Interviewer: How does a small protein hold on to a mostly helical surface where charged and hydroxyl-bearing side chains lie among nonpolar patches? That is the problem this site on GMP synthase from Saprospirales poses for a 73-residue minibinder.

The target sequence is: MRIKVAILDLNDNTPNLGLGSIVEHVKAFPGNLEYKIFDVRHKHEVPGLDFDIYISSGGPGDPRVGDGIWDPAYYAWLDSVHKFNLGKQGEKKYVFFICHSFQLACIYFKFGELRLRNKKSFGTYPCYLTGNGLYEDNFKGLPNPMYIADFRSFEVIKDDYEVKSNTFPKVLAIEQINPIEPRQRAIMAVRFSPEMIGTQFHPEAYPEGMYDYFNQPDRRDSVIAEHGEERMNQMIRDLGHPNKITLTNSTILPNFLRQSTKCVKECRLKEAAGAV

The starting binder is: MADVKFSDLSPDQKRWFLARYRFMAGFTASQLEELLERADAGDETVTDGLSPEQREAFEFIRFRLRKIFGPLD

Modelled complex:
């Protein structure tokens, strides 16, 4: 039986790089994956428990505010998957939360606090792995710092980053220090459970898509006016660097898919052999 | 198991790979695709026109292709 992937689209029915890249990761994966896209915000669609793997996209807006329809449905879906995984059956459901979805997961698990950033994140950045992050299988092969794509107005803050224990949730990555305007560093990745992981950044962002995005005529001028030419040039260099955005994009989601499909297949083989 | 070649990838896999890796040394998608196809065909001269930086990038790109689409260890 084919492994089934649900893609939860939180982009509010607007064209974006995120959804298409998630779909491309699933289609390029060297396994025979079946997938379905759920339009969470526009059509109020959420998946059931008949999927093995869930990837929940980024999206716009304040993570604390919904329309009273999609947000309760989203949390009901998340709760149903979480409770399924707490059951005594061997089968598990695997979830990756991206950006806006990461913030929603933090709200659901009551992990940290949401606040508005002083300045929006836009572009490429170094991101620092914690001790837990260094041992995270989805991050295996990444340097420290890893380089990430980050586009957001909100951040997740928690006083105790260094939960060095075998308990969940585990903080995997944190924001770089700002030496000019020091403030508490945002949480950038969390493993919520053995089956659920999320990143504040966009692991699905890829060099060609970002390059094309930055080089649209009106946008290029706007980016330079807001961030400066030196910052724009740095972002372009990061896109061309083999161990920065390219490596992160070709590591995190591929590793997530590889490891979650491996676990699904192993569980199915055990049940076929055990028959009890 | 035979080594995975770029030429053996699905259209979706080829697009995915080129969109991520062509930027390392300023290749166009067509340039990188041609280089990979020539290497798959056994062309030992595939890197002759490349700068030292492009040669290093191309060899890294081939390594990554095998790691991403090749058999697991």

Designer: It has to match the polar groups while covering the nonpolar ones. Every structure and binding outcome here is computed, not measured.

Interviewer: What does L72P do, in the binder's tail loop?

Designer: Computed binding goes up, making this variant the current lead. Leucine rests against target R258, while proline has no steady partner, so the contacts don't explain the gain. Proline may help by stiffening the tail.

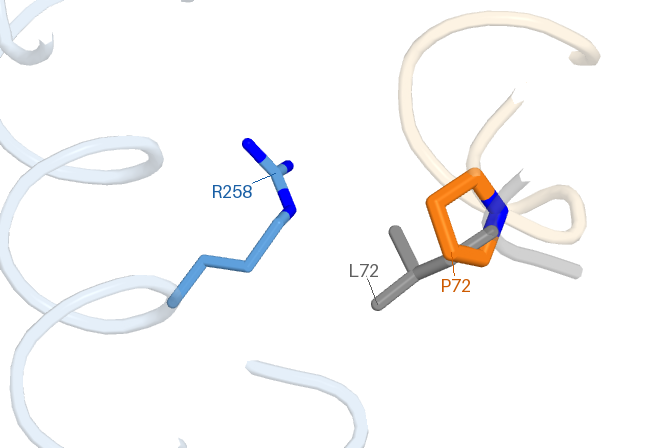
L72P near target R258, with the old side chain gray, the new one orange and target residues blue. Here and below, any dashes link polar atoms that lie close in one sampled model; a bond that most other predictions lack is treated as absent in the text.

Interviewer: And M24E, in the loop after the binder's first helix?

Designer: It comes out far behind in the prediction. Methionine lies against target P242, and with glutamate the binder has no reliable placement. A charge is probably costly beside that nonpolar ring.

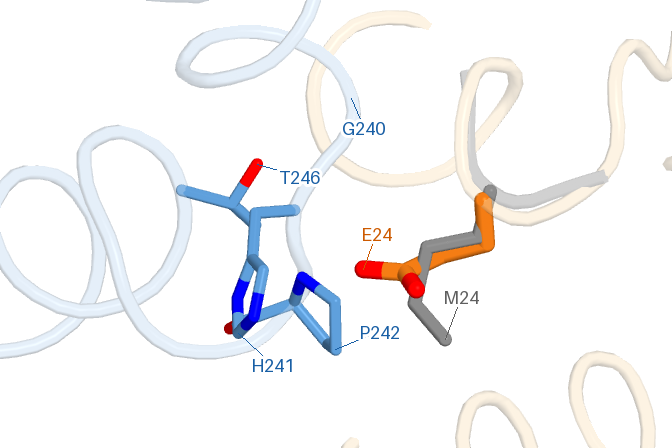
M24E overlaid on the earlier pose, with target G240, H241, P242 and T246.

Interviewer: What about M24A?

Designer: It is predicted to be harmless, with no real gain, so methionine stays. Alanine still touches target P242, which suggests that glutamate's trouble is its charge more than the loss of methionine.

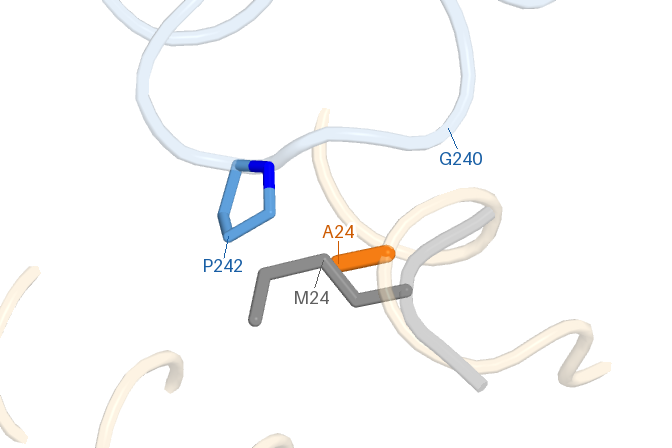
M24A beside target G240 and P242.

Interviewer: How does D12S fare, in the first helix?

Designer: Computed binding goes down. Serine still touches target K27 but cannot replace aspartate's salt bridge to it, so the charge pairing seems to matter. The hydrogen bond from binder W16 to target H25 also disappears.

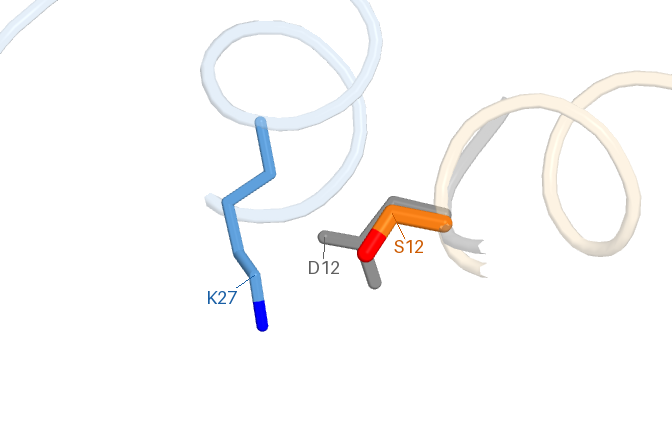
D12S beside target K27.

Interviewer: And R20F, further along that helix?

Designer: Predicted binding drops steeply. Arginine forms a salt bridge with target E24, hydrogen-bonds to S21 and N249, lies against Y206, and bonds to T246 through its backbone. A phenyl ring cannot supply those polar side-chain links, which likely explains why no convincing complex emerges.

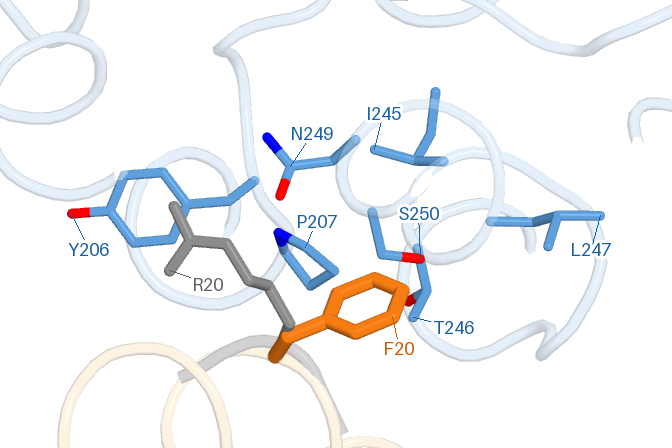
R20F overlaid on the earlier pose, with target residues including Y206, T246 and N249.

Interviewer: Back in the tail, what does G70Q do?

Designer: It comes out ahead in the prediction and joins L72P in the current lead. Glycine has no lasting contact, whereas glutamine's backbone hydrogen-bonds to target R258. Binder P72 now settles against target P30 and G31, although binder W16 loses its bond to H25. Since the new bond uses the backbone, the benefit may come from reshaping the tail.

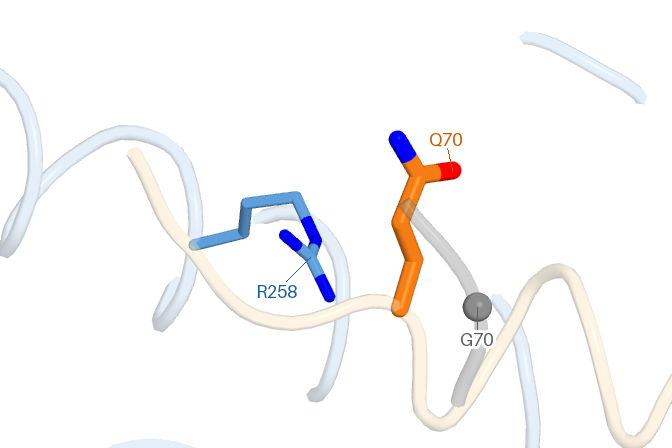
G70Q beside target R258.

Interviewer: What happens with Y21T, in the first helix?

Designer: It is predicted to be very harmful. Tyrosine presses against target T246 and S250 and hydrogen-bonds to the latter. Threonine also has a hydroxyl but is probably too short to fill that space, and the binder's placement becomes uncertain.

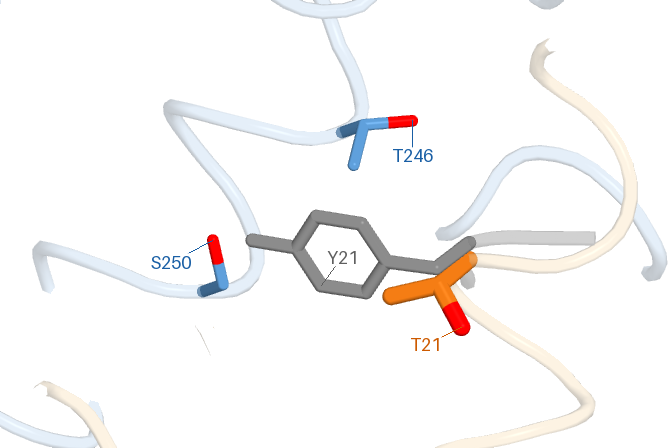
Y21T with target T246 and S250.

Interviewer: And the longer side chain of Y21Q?

Designer: Computed binding again falls a long way. Glutamine keeps the hydrogen bond to target S250 but loses the ring's packing. Binder W16 and A19 lose contacts too, while R64 and I68 gain some. The hydrogen bond alone appears insufficient.

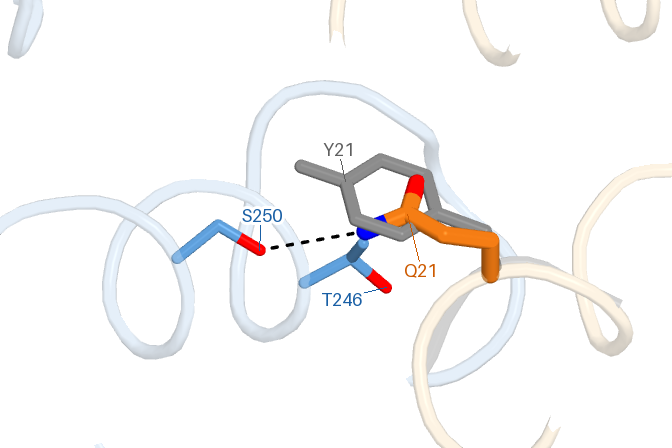
Y21Q with target T246 and S250.

Interviewer: What about F69Y, in the binder's third helix?

Designer: That variant lands far behind in the prediction, with no dependable bound arrangement. Phenylalanine only grazes target A28 and P30, so the contacts hardly explain such a loss. Perhaps the added hydroxyl disturbs the binder's own packing.

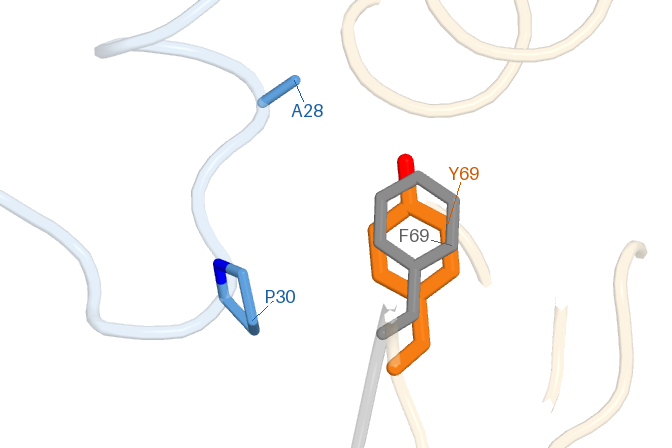
F69Y near target A28 and P30.

Interviewer: How does R20V compare with the current lead?

Designer: Computed binding goes down sharply. Valine touches target N249 but gives up the rest of arginine's network. Binder R15 picks up a salt bridge to target E24, apparently without compensating, and backbone bonds from binder A19 and Q70 vanish. With both nonpolar replacements faring badly, arginine's reach and polar tip look important.

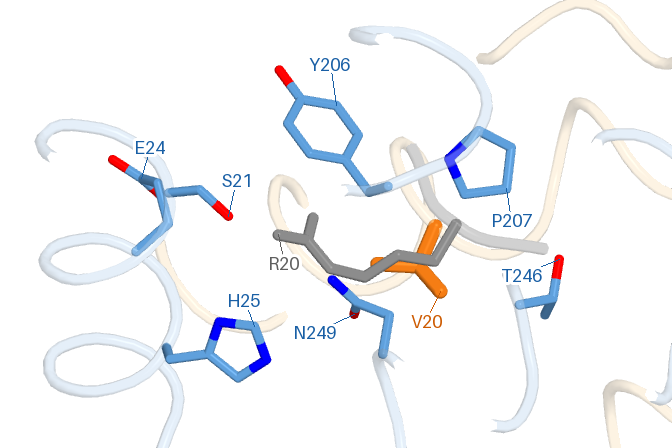
R20V with target residues including S21, E24, Y206 and N249.

Interviewer: What does W16K do, in the first helix?

Designer: It is predicted to do great harm. Tryptophan spreads across target E24, H25, A28 and S250. Lysine could in principle pair with E24, but it lacks that broad, flat face, and the binder finds no well-defined position.

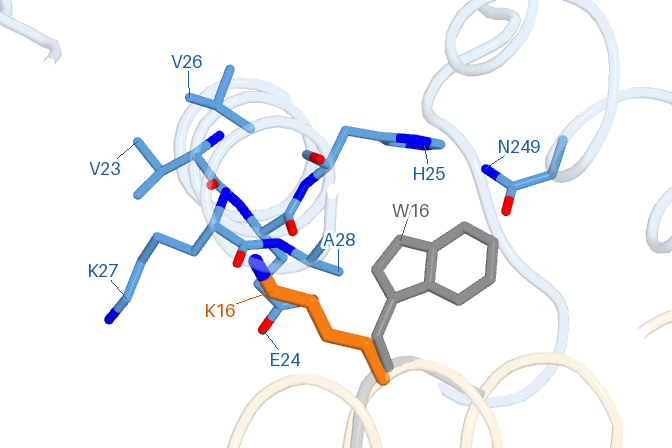
W16K overlaid on the earlier pose, with target residues including E24, H25 and A28.

Interviewer: And the uncharged W16T?

Designer: It also comes out far behind in the prediction, again without a trustworthy complex. Lysine's charge is therefore unlikely to be the whole story, as both replacements remove the large ring that spans target H25 and S250.

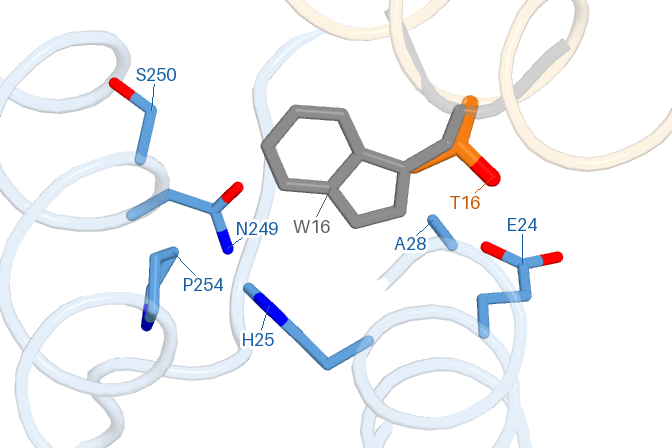
W16T overlaid on the earlier pose, with target residues including E24, H25, A28 and S250.

Interviewer: What about F23N, at the end of that helix?

Designer: Predicted binding falls heavily. Phenylalanine nestles against target P207 and Y211, whose rings suit an aromatic partner, while the smaller, polar asparagine holds no steady contact. The backbone bond between binder A19 and target E208 also goes, suggesting that the ring helps seat this end of the helix.

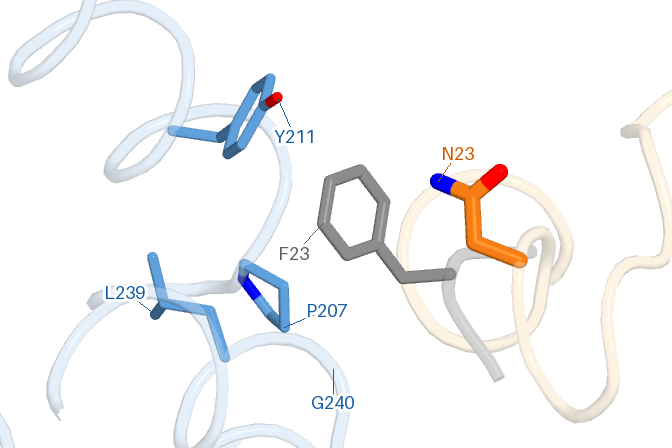
F23N with target P207, Y211, L239 and G240.

Interviewer: And Q13T, near the helix's other end?

Designer: Computed binding goes down a great deal. Glutamine lies against target A28 and hydrogen-bonds to its backbone, and with threonine the binder cannot be placed with confidence. The shorter, branched side chain probably cannot reach, and it also suits a helix less well.

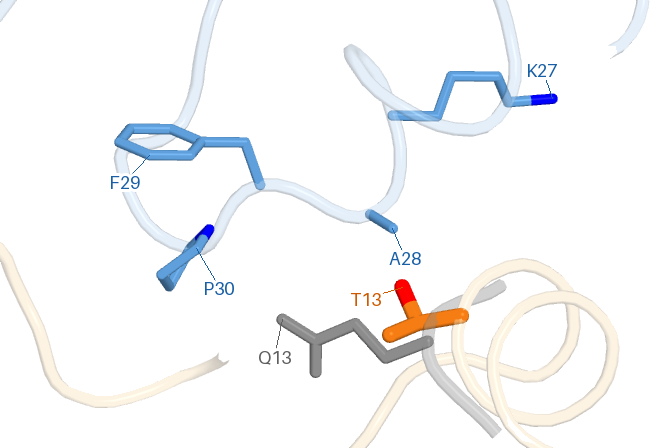
Q13T with target K27, A28, F29 and P30.

Interviewer: What comes of reversing a charge with K67E, in the third helix?

Designer: It is predicted to be helpful and is carried into the current lead. Lysine only brushes target R258, and glutamate makes no steady contact, so no direct interaction explains the gain. Removing a positive charge near that arginine may ease repulsion.

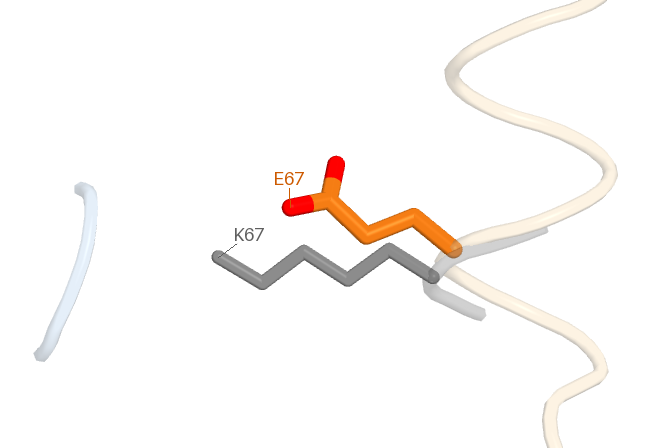
K67E, with no target residue close enough to be drawn.

Interviewer: How about A19L, in the first helix?

Designer: It comes out behind in the prediction. Alanine fits against target Y206 and E208, with a backbone-to-backbone hydrogen bond to E208. Leucine still touches E208 but loses both that bond and Y206, while binder F23 shifts toward target L239 and G240. The extra bulk may prevent a close approach.

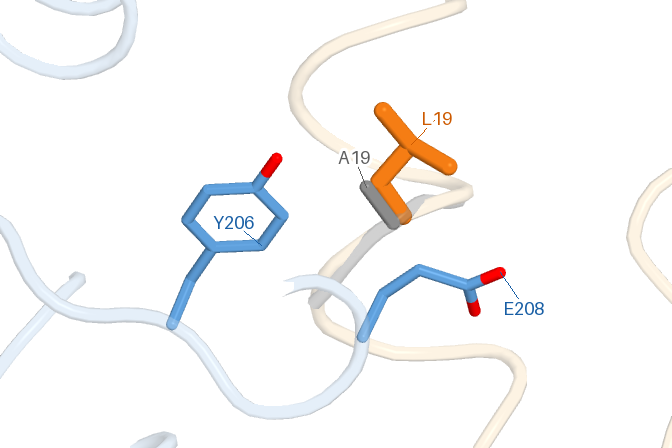
A19L beside target Y206 and E208.

Interviewer: And Y21F?

Designer: Computed binding goes up, and the replacement is kept. Phenylalanine gives up the hydrogen bond to target S250 but still covers T246 and S250, and binder M24 gains contact with T246. Together with the threonine and glutamine variants, this suggests that the ring matters and the hydroxyl is dispensable.

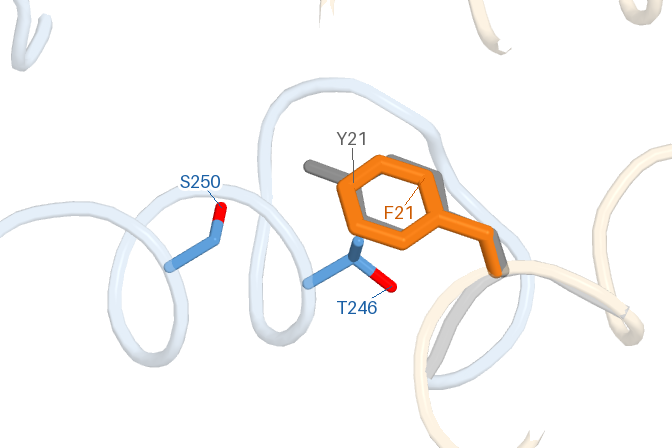
Y21F with target T246 and S250.

Interviewer: Which design is best overall?

Designer: The one carrying Y21F/K67E/G70Q/L72P, which comes out far ahead of the start in the prediction and has a confidently modelled interface.

Its sequence is: MADVKFSDLSPDQKRWFLARFRFMAGFTASQLEELLERADAGDETVTDGLSPEQREAFEFIRFRLREIFQPPD

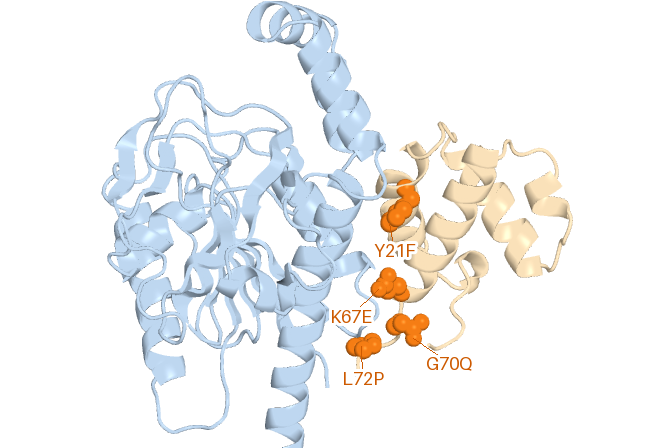
The whole final complex, with the target pale blue, the binder pale orange and side chains that differ from the start as orange spheres.

Interviewer: So what does this target want from a binder?

Designer: The predictions favor an interface carried by the binder's first helix. It offers aromatic rings at three places: W16 across target E24, H25, A28 and S250, F21 against T246 and S250, and F23 against P207 and Y211. Polar partners accompany them, with binder R20 reaching target S21, E24 and N249, binder D12 pairing with K27, and binder Q13 bonding to the backbone of A28. Binder position 19 does better small, while 24 accepts methionine or alanine. At the periphery, the predictions favor E67, Q70 and P72 on the binder.

They disfavor trading those rings for polar side chains, making position 20 nonpolar, shortening 13, neutralizing 12, enlarging 19, putting a negative charge at 24, or adding a hydroxyl to the binder's F69.